# Substitutions in a minibinder against an NlpC/P60 protein

Our target is an NlpC/P60 domain-containing protein from Haematobacter.

Here is its sequence: MSAWWADYIGVEYGEEPGKFTCWSLVRQVYADQLGIDLPVYGEIEASDLLRVARAMDAGQASDGWIEVMEPREYDVILMRAPRGNGRVVHVGVVAGGGCLHVEQSTATCLVPLQHFSVAGRIKGFRRKSDEQTGNG

And here is the minibinder we start from: MKLEEFAEKLMEAPNKKEFRKIVKESGYDLTDKQIEKLYYIFGAMKKKEYREELKKDKKKRKELLKQYVEIMQEYLKKIA

Here is the predicted structure of the unmutated complex.
């Protein structure tokens, strides 16, 4: 009923108005759909992605993020590079059973979680415990 | 055209021009903007290495087709 994710599709990667970085897309989704103002972790650089991953990993203690095994709508998806060293360098959000995300060489897209471009990159899912979509 | 057949053809389209042709011939009445959004939904399939991986793994192809059909059902309902 609520393919809310469709409005984001096709927005180009970038830091200028009207474009998204991987984290700023997640922030926009949370603001638009959940009314949650997620922190800014800087520009979309490798170091900034590591800060996002660290904040997520520490989330149960400081920001209300919990690690979950079964993805639900709006969960944050932590991803590594396709051939990287296993560190988180990218994020997306669960939407319609898939991964809504944007990377430097692409525009915002929705990819099934089982797709080769994301499935082997997923390191985990994080859920915001105090403003999740509920039992819904 | 049935939704599963439509999704399968879109998964196999090698470029934007063929993708748009499939949509135009499908019987679904989509605007140019809506066609572009579908293109980004199927965007990961336009890379040749991913299409080649699916030739090796029929189970994965079937799973992905099912997931694309579900995504398309939601999208088509939204824009109806």

Every structure and every effect on binding that follows is a computational prediction, and none has been measured.

## Step 1: I71F

We begin with I71F, in binder helix 5, and the variant's predicted affinity is higher than that of the starting design. The isoleucine rests against target W5, L110 and P112. Phenylalanine keeps those neighbors and also reaches G98 and V111, so the ring probably fills this nonpolar patch more fully. Further along the helix, binder E74 meets target A3, and binder K78 gains a salt bridge to target D7. We carry F71 forward.

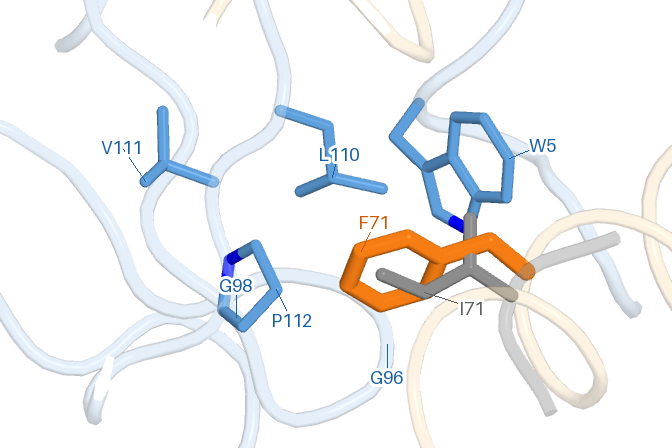
I71F, with the old side chain in gray, the new one in orange, and target W5, G98, L110, V111 and P112 in blue. These views use one predicted model apiece and draw its polar contacts as dashes; the text counts only contacts that most of the models share.

## Step 2: Y40M

Introduced into helix 3, Y40M improves the computed affinity. Tyrosine lies across target I9, G10 and A107, whereas methionine touches only I9. Meanwhile, binder I41 lets go of target I9, and binder E74 settles against target W5. So a smaller footprint can be the better one, perhaps because a flexible chain fits around I9 more comfortably than a rigid ring. We keep M40.

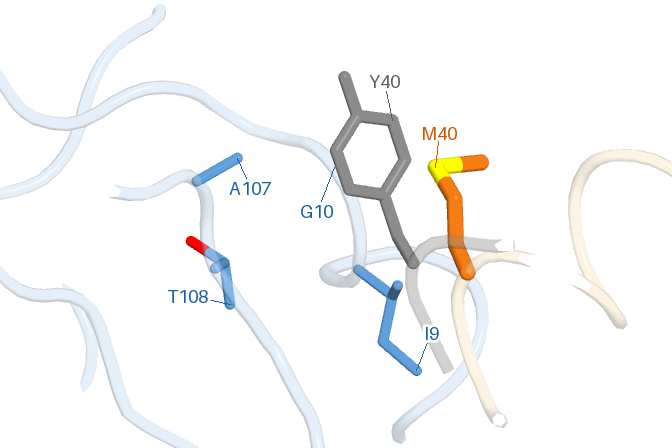
Y40M beside target I9, G10, A107 and T108.

## Step 3: I41Y

Moving one residue along, the I41Y variant shows far poorer predicted binding than the best design so far. Isoleucine sits against target W5. With tyrosine, the binder cannot be placed reliably, so we have no new contacts to read. A bulky ring with a polar tip may simply not fit here. I41 stays.

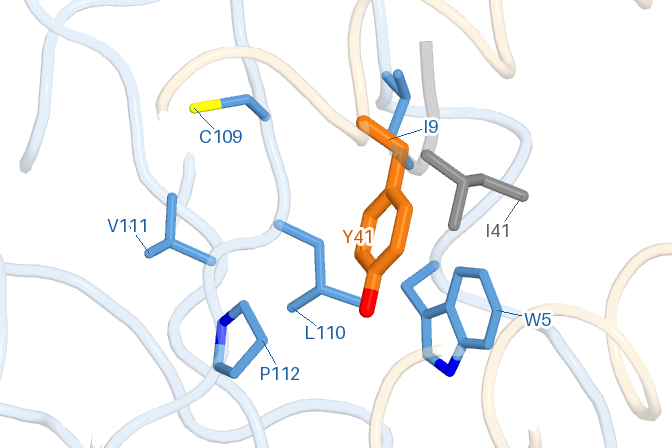
I41Y among target W5, I9, L110 and V111.

## Step 4: M40L

With M40L, the binder is expected to hold the target less firmly. Both side chains are hydrophobic and both touch target I9, so the contacts don't explain the difference. Possibly leucine's branched end adapts less well to that surface. We stay with methionine.

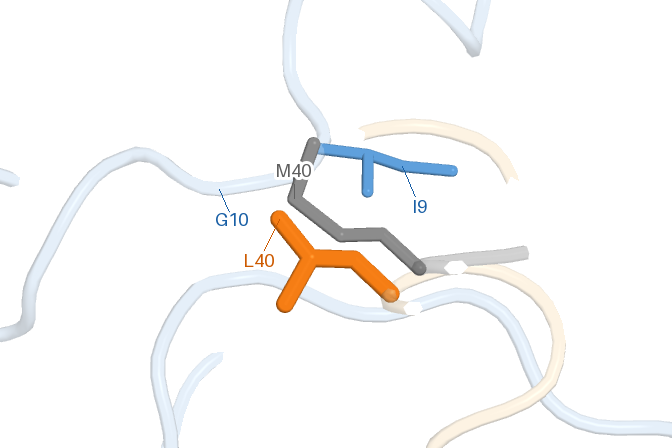
M40L next to target I9 and G10.

## Step 5: F71L/K78E

Now we take two substitutions in helix 5, F71L/K78E, and the modelled affinity is far lower than that of the best design so far. Leucine keeps target L110 and touches G96, but gives up W5, G98 and P112. Glutamate keeps target A3 while losing A6 and the salt bridge to D7, whose negative charge it could repel.

Helix 3 is affected too: binder K37 loses its hydrogen bond to the backbone of target I9, and binder A44 loses its contact with target V111 and its backbone hydrogen bond to target H115. This step alone cannot divide the blame, and we keep neither substitution.

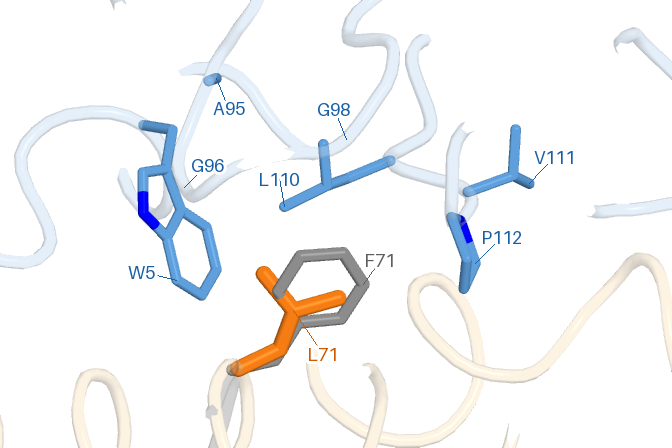
F71L with target W5, G96, G98, L110 and P112.

## Step 6: Y68M

Placing Y68M in helix 5 compromises the predicted affinity. Methionine touches target P112, just as tyrosine does. Binder M45 gains contacts with target P112 and H115, but binder E74 loses both its packing and its hydrogen bond with target W5. Aromatic rings often stack well on proline, and that may be what methionine lacks. We retain Y68.

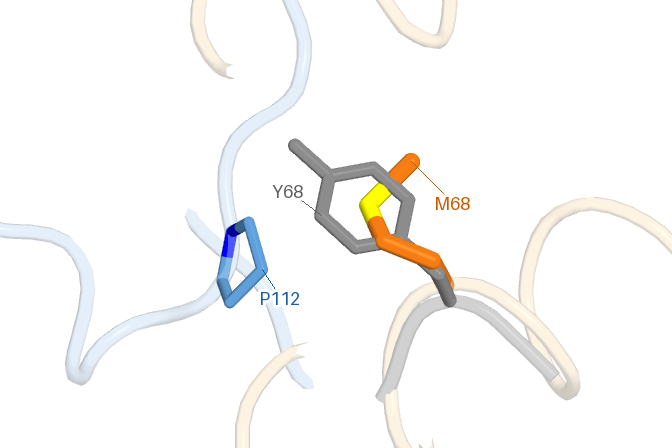
Y68M alongside target P112.

## Step 7: L64I/E70K

The L64I/E70K variant, again altered in helix 5, shows better computed binding. At position 64, isoleucine keeps target P112 and Q114 but no longer reaches H115. At position 70, glutamate has no consistent partner, while lysine lies against target G96. Elsewhere, binder K60 comes away from target Q114 and F116, and binder E74 stops packing against target W5.

The new lysine contact may help, as may a positive charge at a site that includes target E73, but we cannot credit either substitution alone. Both join F71 and M40 in the best design so far.

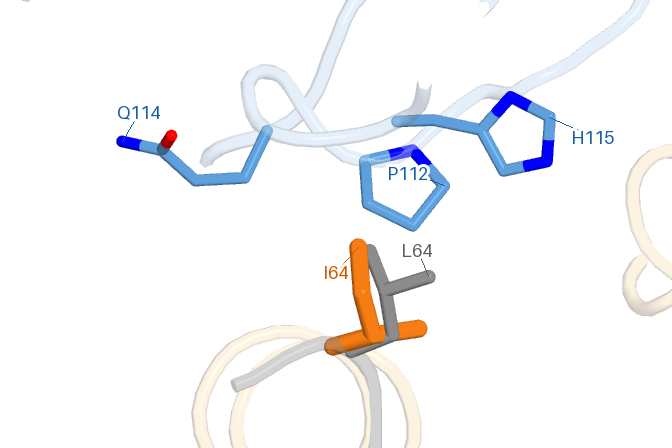
L64I near target P112, Q114 and H115.

## Step 8: F71H

With F71H, the binder is predicted to grip the target less tightly. Phenylalanine at this point touches target W5, G96, G98, L110 and P112. Histidine loses G98 and P112, although it adds a hydrogen bond to the G96 backbone. Burying a polar ring means stripping water from it, and that bond may not repay the cost. F71 remains.

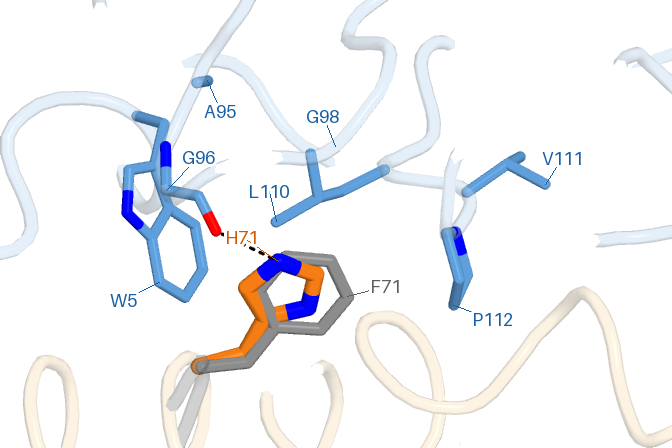
H71 from the F71H substitution amid target W5, G96, G98, L110 and P112.

## Step 9: K37D/I41T

Back in helix 3, the K37D/I41T variant has a far lower predicted affinity than the best design so far. Lysine donates hydrogen bonds to the backbone of target A6 and I9. Aspartate, short and negatively charged, cannot do that and only grazes I9. At position 41, threonine touches target L110 instead of W5, and nearby, binder A44 loses its backbone hydrogen bond to target H115. Either substitution could be costly, and both are left behind.

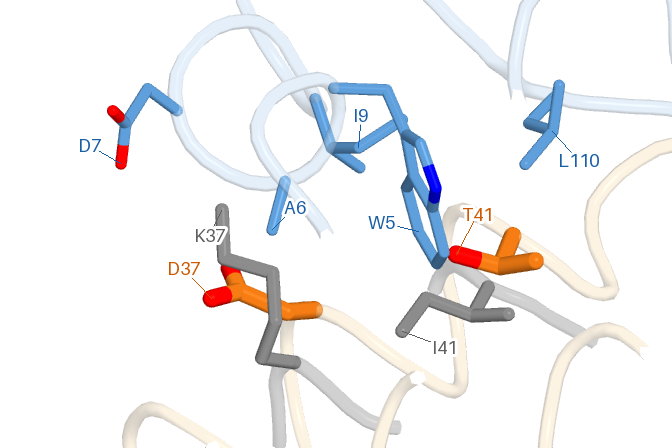
K37D/I41T with target W5, A6, D7, I9 and L110.

## Step 10: M40I

Introduced into the binder, M40I sharply reduces the modelled affinity. The contact is still with target I9, so again the partners tell us little. Shape is a plausible explanation, since isoleucine branches right beside the backbone and is less at home in a helix. Unbranched methionine has now fared better than tyrosine, leucine and isoleucine, and we keep it.

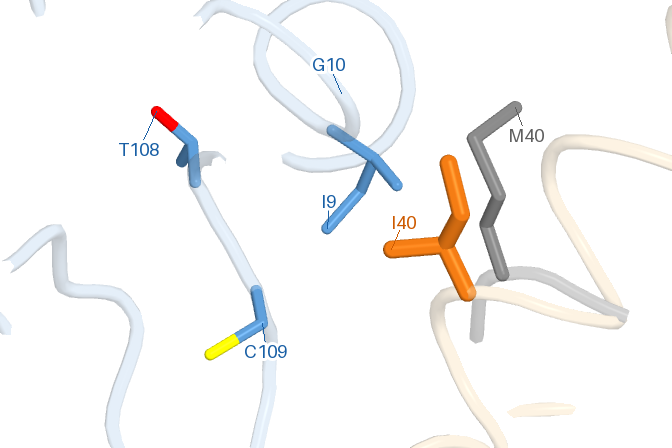
M40I beside target I9, G10, T108 and C109.

## Step 11: F71M

The F71M variant shows poorer predicted binding. Methionine holds on to target W5 and L110, but loses G96, G98 and P112. Being hydrophobic is apparently not enough here, and a slender, mobile chain may fill the space less snugly than the ring. We continue with phenylalanine.

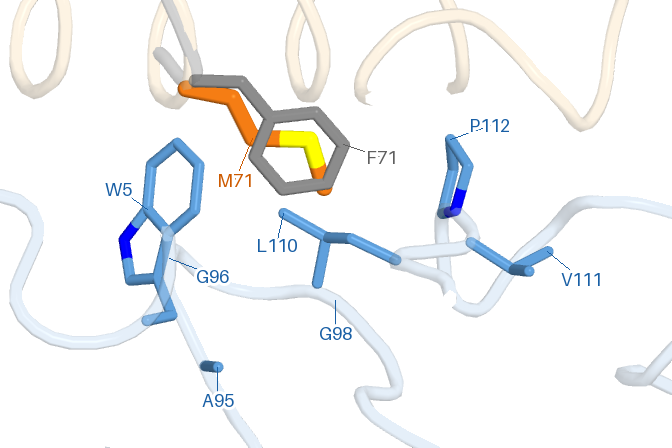
F71M among target W5, G96, G98, L110 and P112.

## Step 12: Q67E

With Q67E, in helix 5, the binder is expected to hold the target far less firmly. Glutamine hydrogen-bonds to the backbone of target G96 and touches G97 and P112. Glutamate keeps only P112. Binder K70 and F71 also lose target G96, and binder M40 loses target I9.

Notice that the side chain hardly changes shape. What changes is that an amide able to donate a hydrogen bond becomes a charged group that cannot, which probably loosens this stretch of helix from the target's glycine loop. Q67 stays.

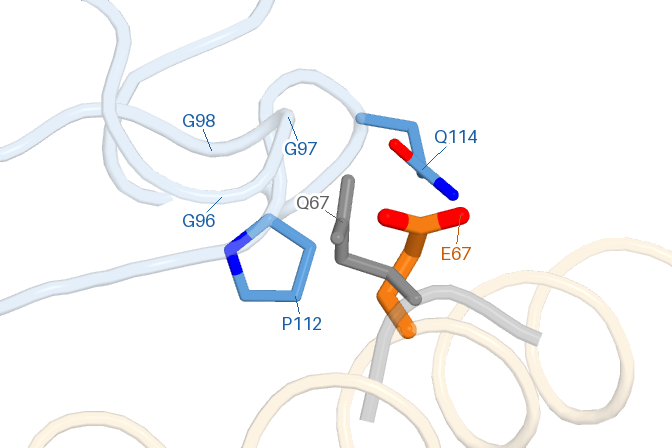
Q67E near target G96, G97, G98 and P112.

## Step 13: F71W/Y75L

For F71W/Y75L, the computed affinity is far below that of the best design so far. Tryptophan trades target G98 for V111 and forms a hydrogen bond to the G96 backbone. One turn along, tyrosine's contact with target A6 gives way to a leucine that merely brushes A3 and A6. Binder Q67 loses target G97 and P112, and binder K70 loses target G96. The larger ring may displace its neighbors, or leucine may be too short, or both. We take neither forward.

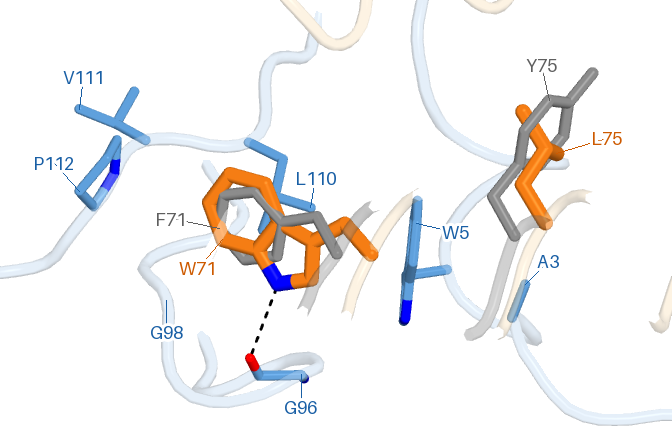
F71W/Y75L with target A3, W5, G96, L110, V111 and P112.

## Step 14: F71L

On its own, F71L leaves the predicted affinity about the same. Leucine keeps target W5, G96 and L110 and loses G98 and P112. Binder Q67 loses its hold on target G96 and G97, and binder M40 leaves target I9, while binder K47 and E49 gain target F116. With no clear advantage to leucine, we keep F71.

This tells us that losing G98 and P112 is unlikely to explain the histidine and methionine results by itself. It also points to K78E as the likelier cause of the drop in step 5, although the background design differs and K78E is not tested alone.

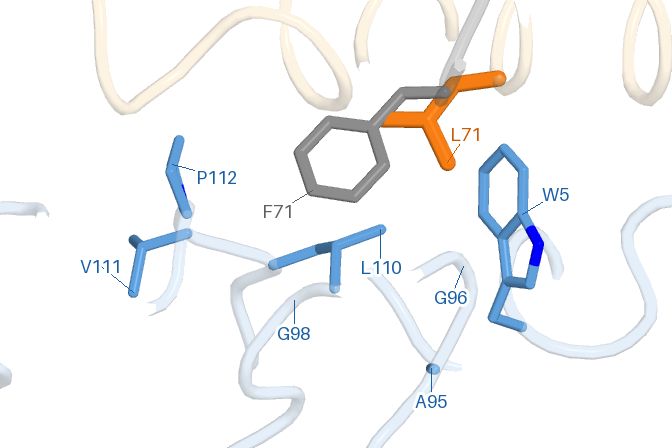
F71L amid target W5, G96, G98, L110 and P112.

## Step 15: K37I

The K37I variant shows weaker modelled binding. Lysine's hydrogen bonds to the backbone of target A6 and I9 disappear, and isoleucine finds no lasting contact in their place. Together with step 9, this suggests that the position needs both reach and a hydrogen-bond donor. We retain K37.

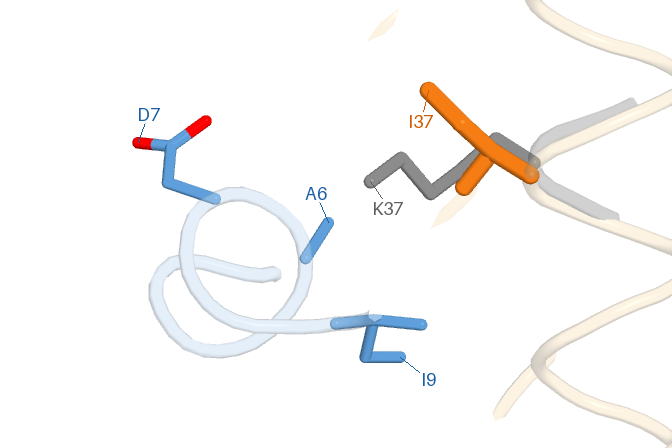
K37I next to target A6, D7 and I9.

## Step 16: Y68H

With Y68H, the binder's predicted hold on the target is far weaker. Histidine still touches target P112, but binder Q67 loses its hydrogen bond to target G96 and its contact with G97, and binder K70 also leaves G96. Since methionine falls short here too, the large tyrosine ring may both cover the proline and help position helix 5. Y68 stays.

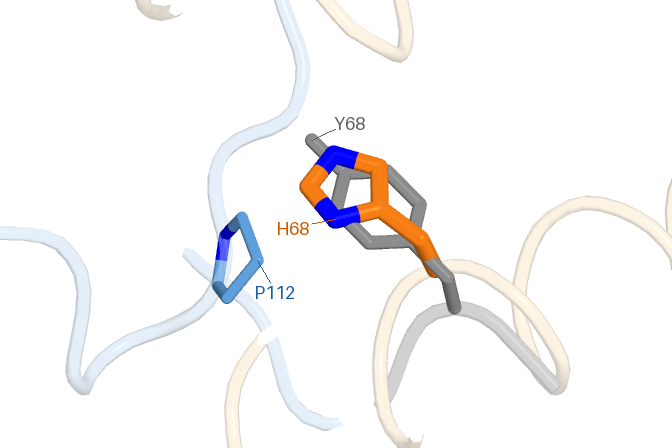
Y68H beside target P112.

## The design with Y40M/L64I/E70K/I71F

Our best design overall is the one from step 7, carrying Y40M/L64I/E70K/I71F. It is predicted to bind far better than the starting design, and its interface is modelled with confidence.

Here is its sequence: MKLEEFAEKLMEAPNKKEFRKIVKESGYDLTDKQIEKLYMIFGAMKKKEYREELKKDKKKRKEILKQYVKFMQEYLKKIA

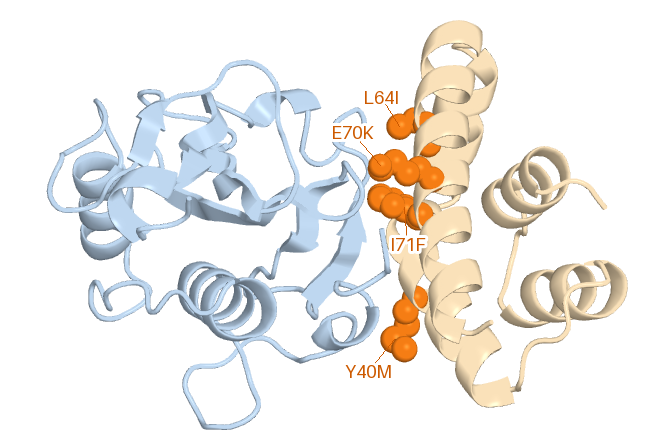
The whole final complex, with the target in pale blue, the binder in pale orange, and the side chains that differ from the start as orange spheres.

## What this target wants from a binder

The predictions favor a hydrophobic center on target W5, L110 and P112, with polar anchors around it. On binder helix 5, that means phenylalanine at 71, with leucine about as good, and tyrosine at 68 against target P112. Glutamine at 67 donates a hydrogen bond to the backbone of target G96. Binder I64 and K70 are favored as a pair. Binder Y75 on target A6 and binder K78 opposite target D7 look worth keeping, though that evidence comes only from paired substitutions.

On helix 3, the predictions favor lysine at 37 to reach the target backbone, flexible methionine at 40 against target I9, and isoleucine at 41 against target W5. Binder A44 and Y50, which we never vary, cover the region around target H115.

As for what to avoid, the predictions argue against losing the donors at 37 and 67, against branched side chains at 40, and against tyrosine at 41. They also disfavor histidine or methionine at 68 and 71, and probably an acid at 78. Throughout, the fit and chemistry of a side chain seem to matter more than how many target residues it touches.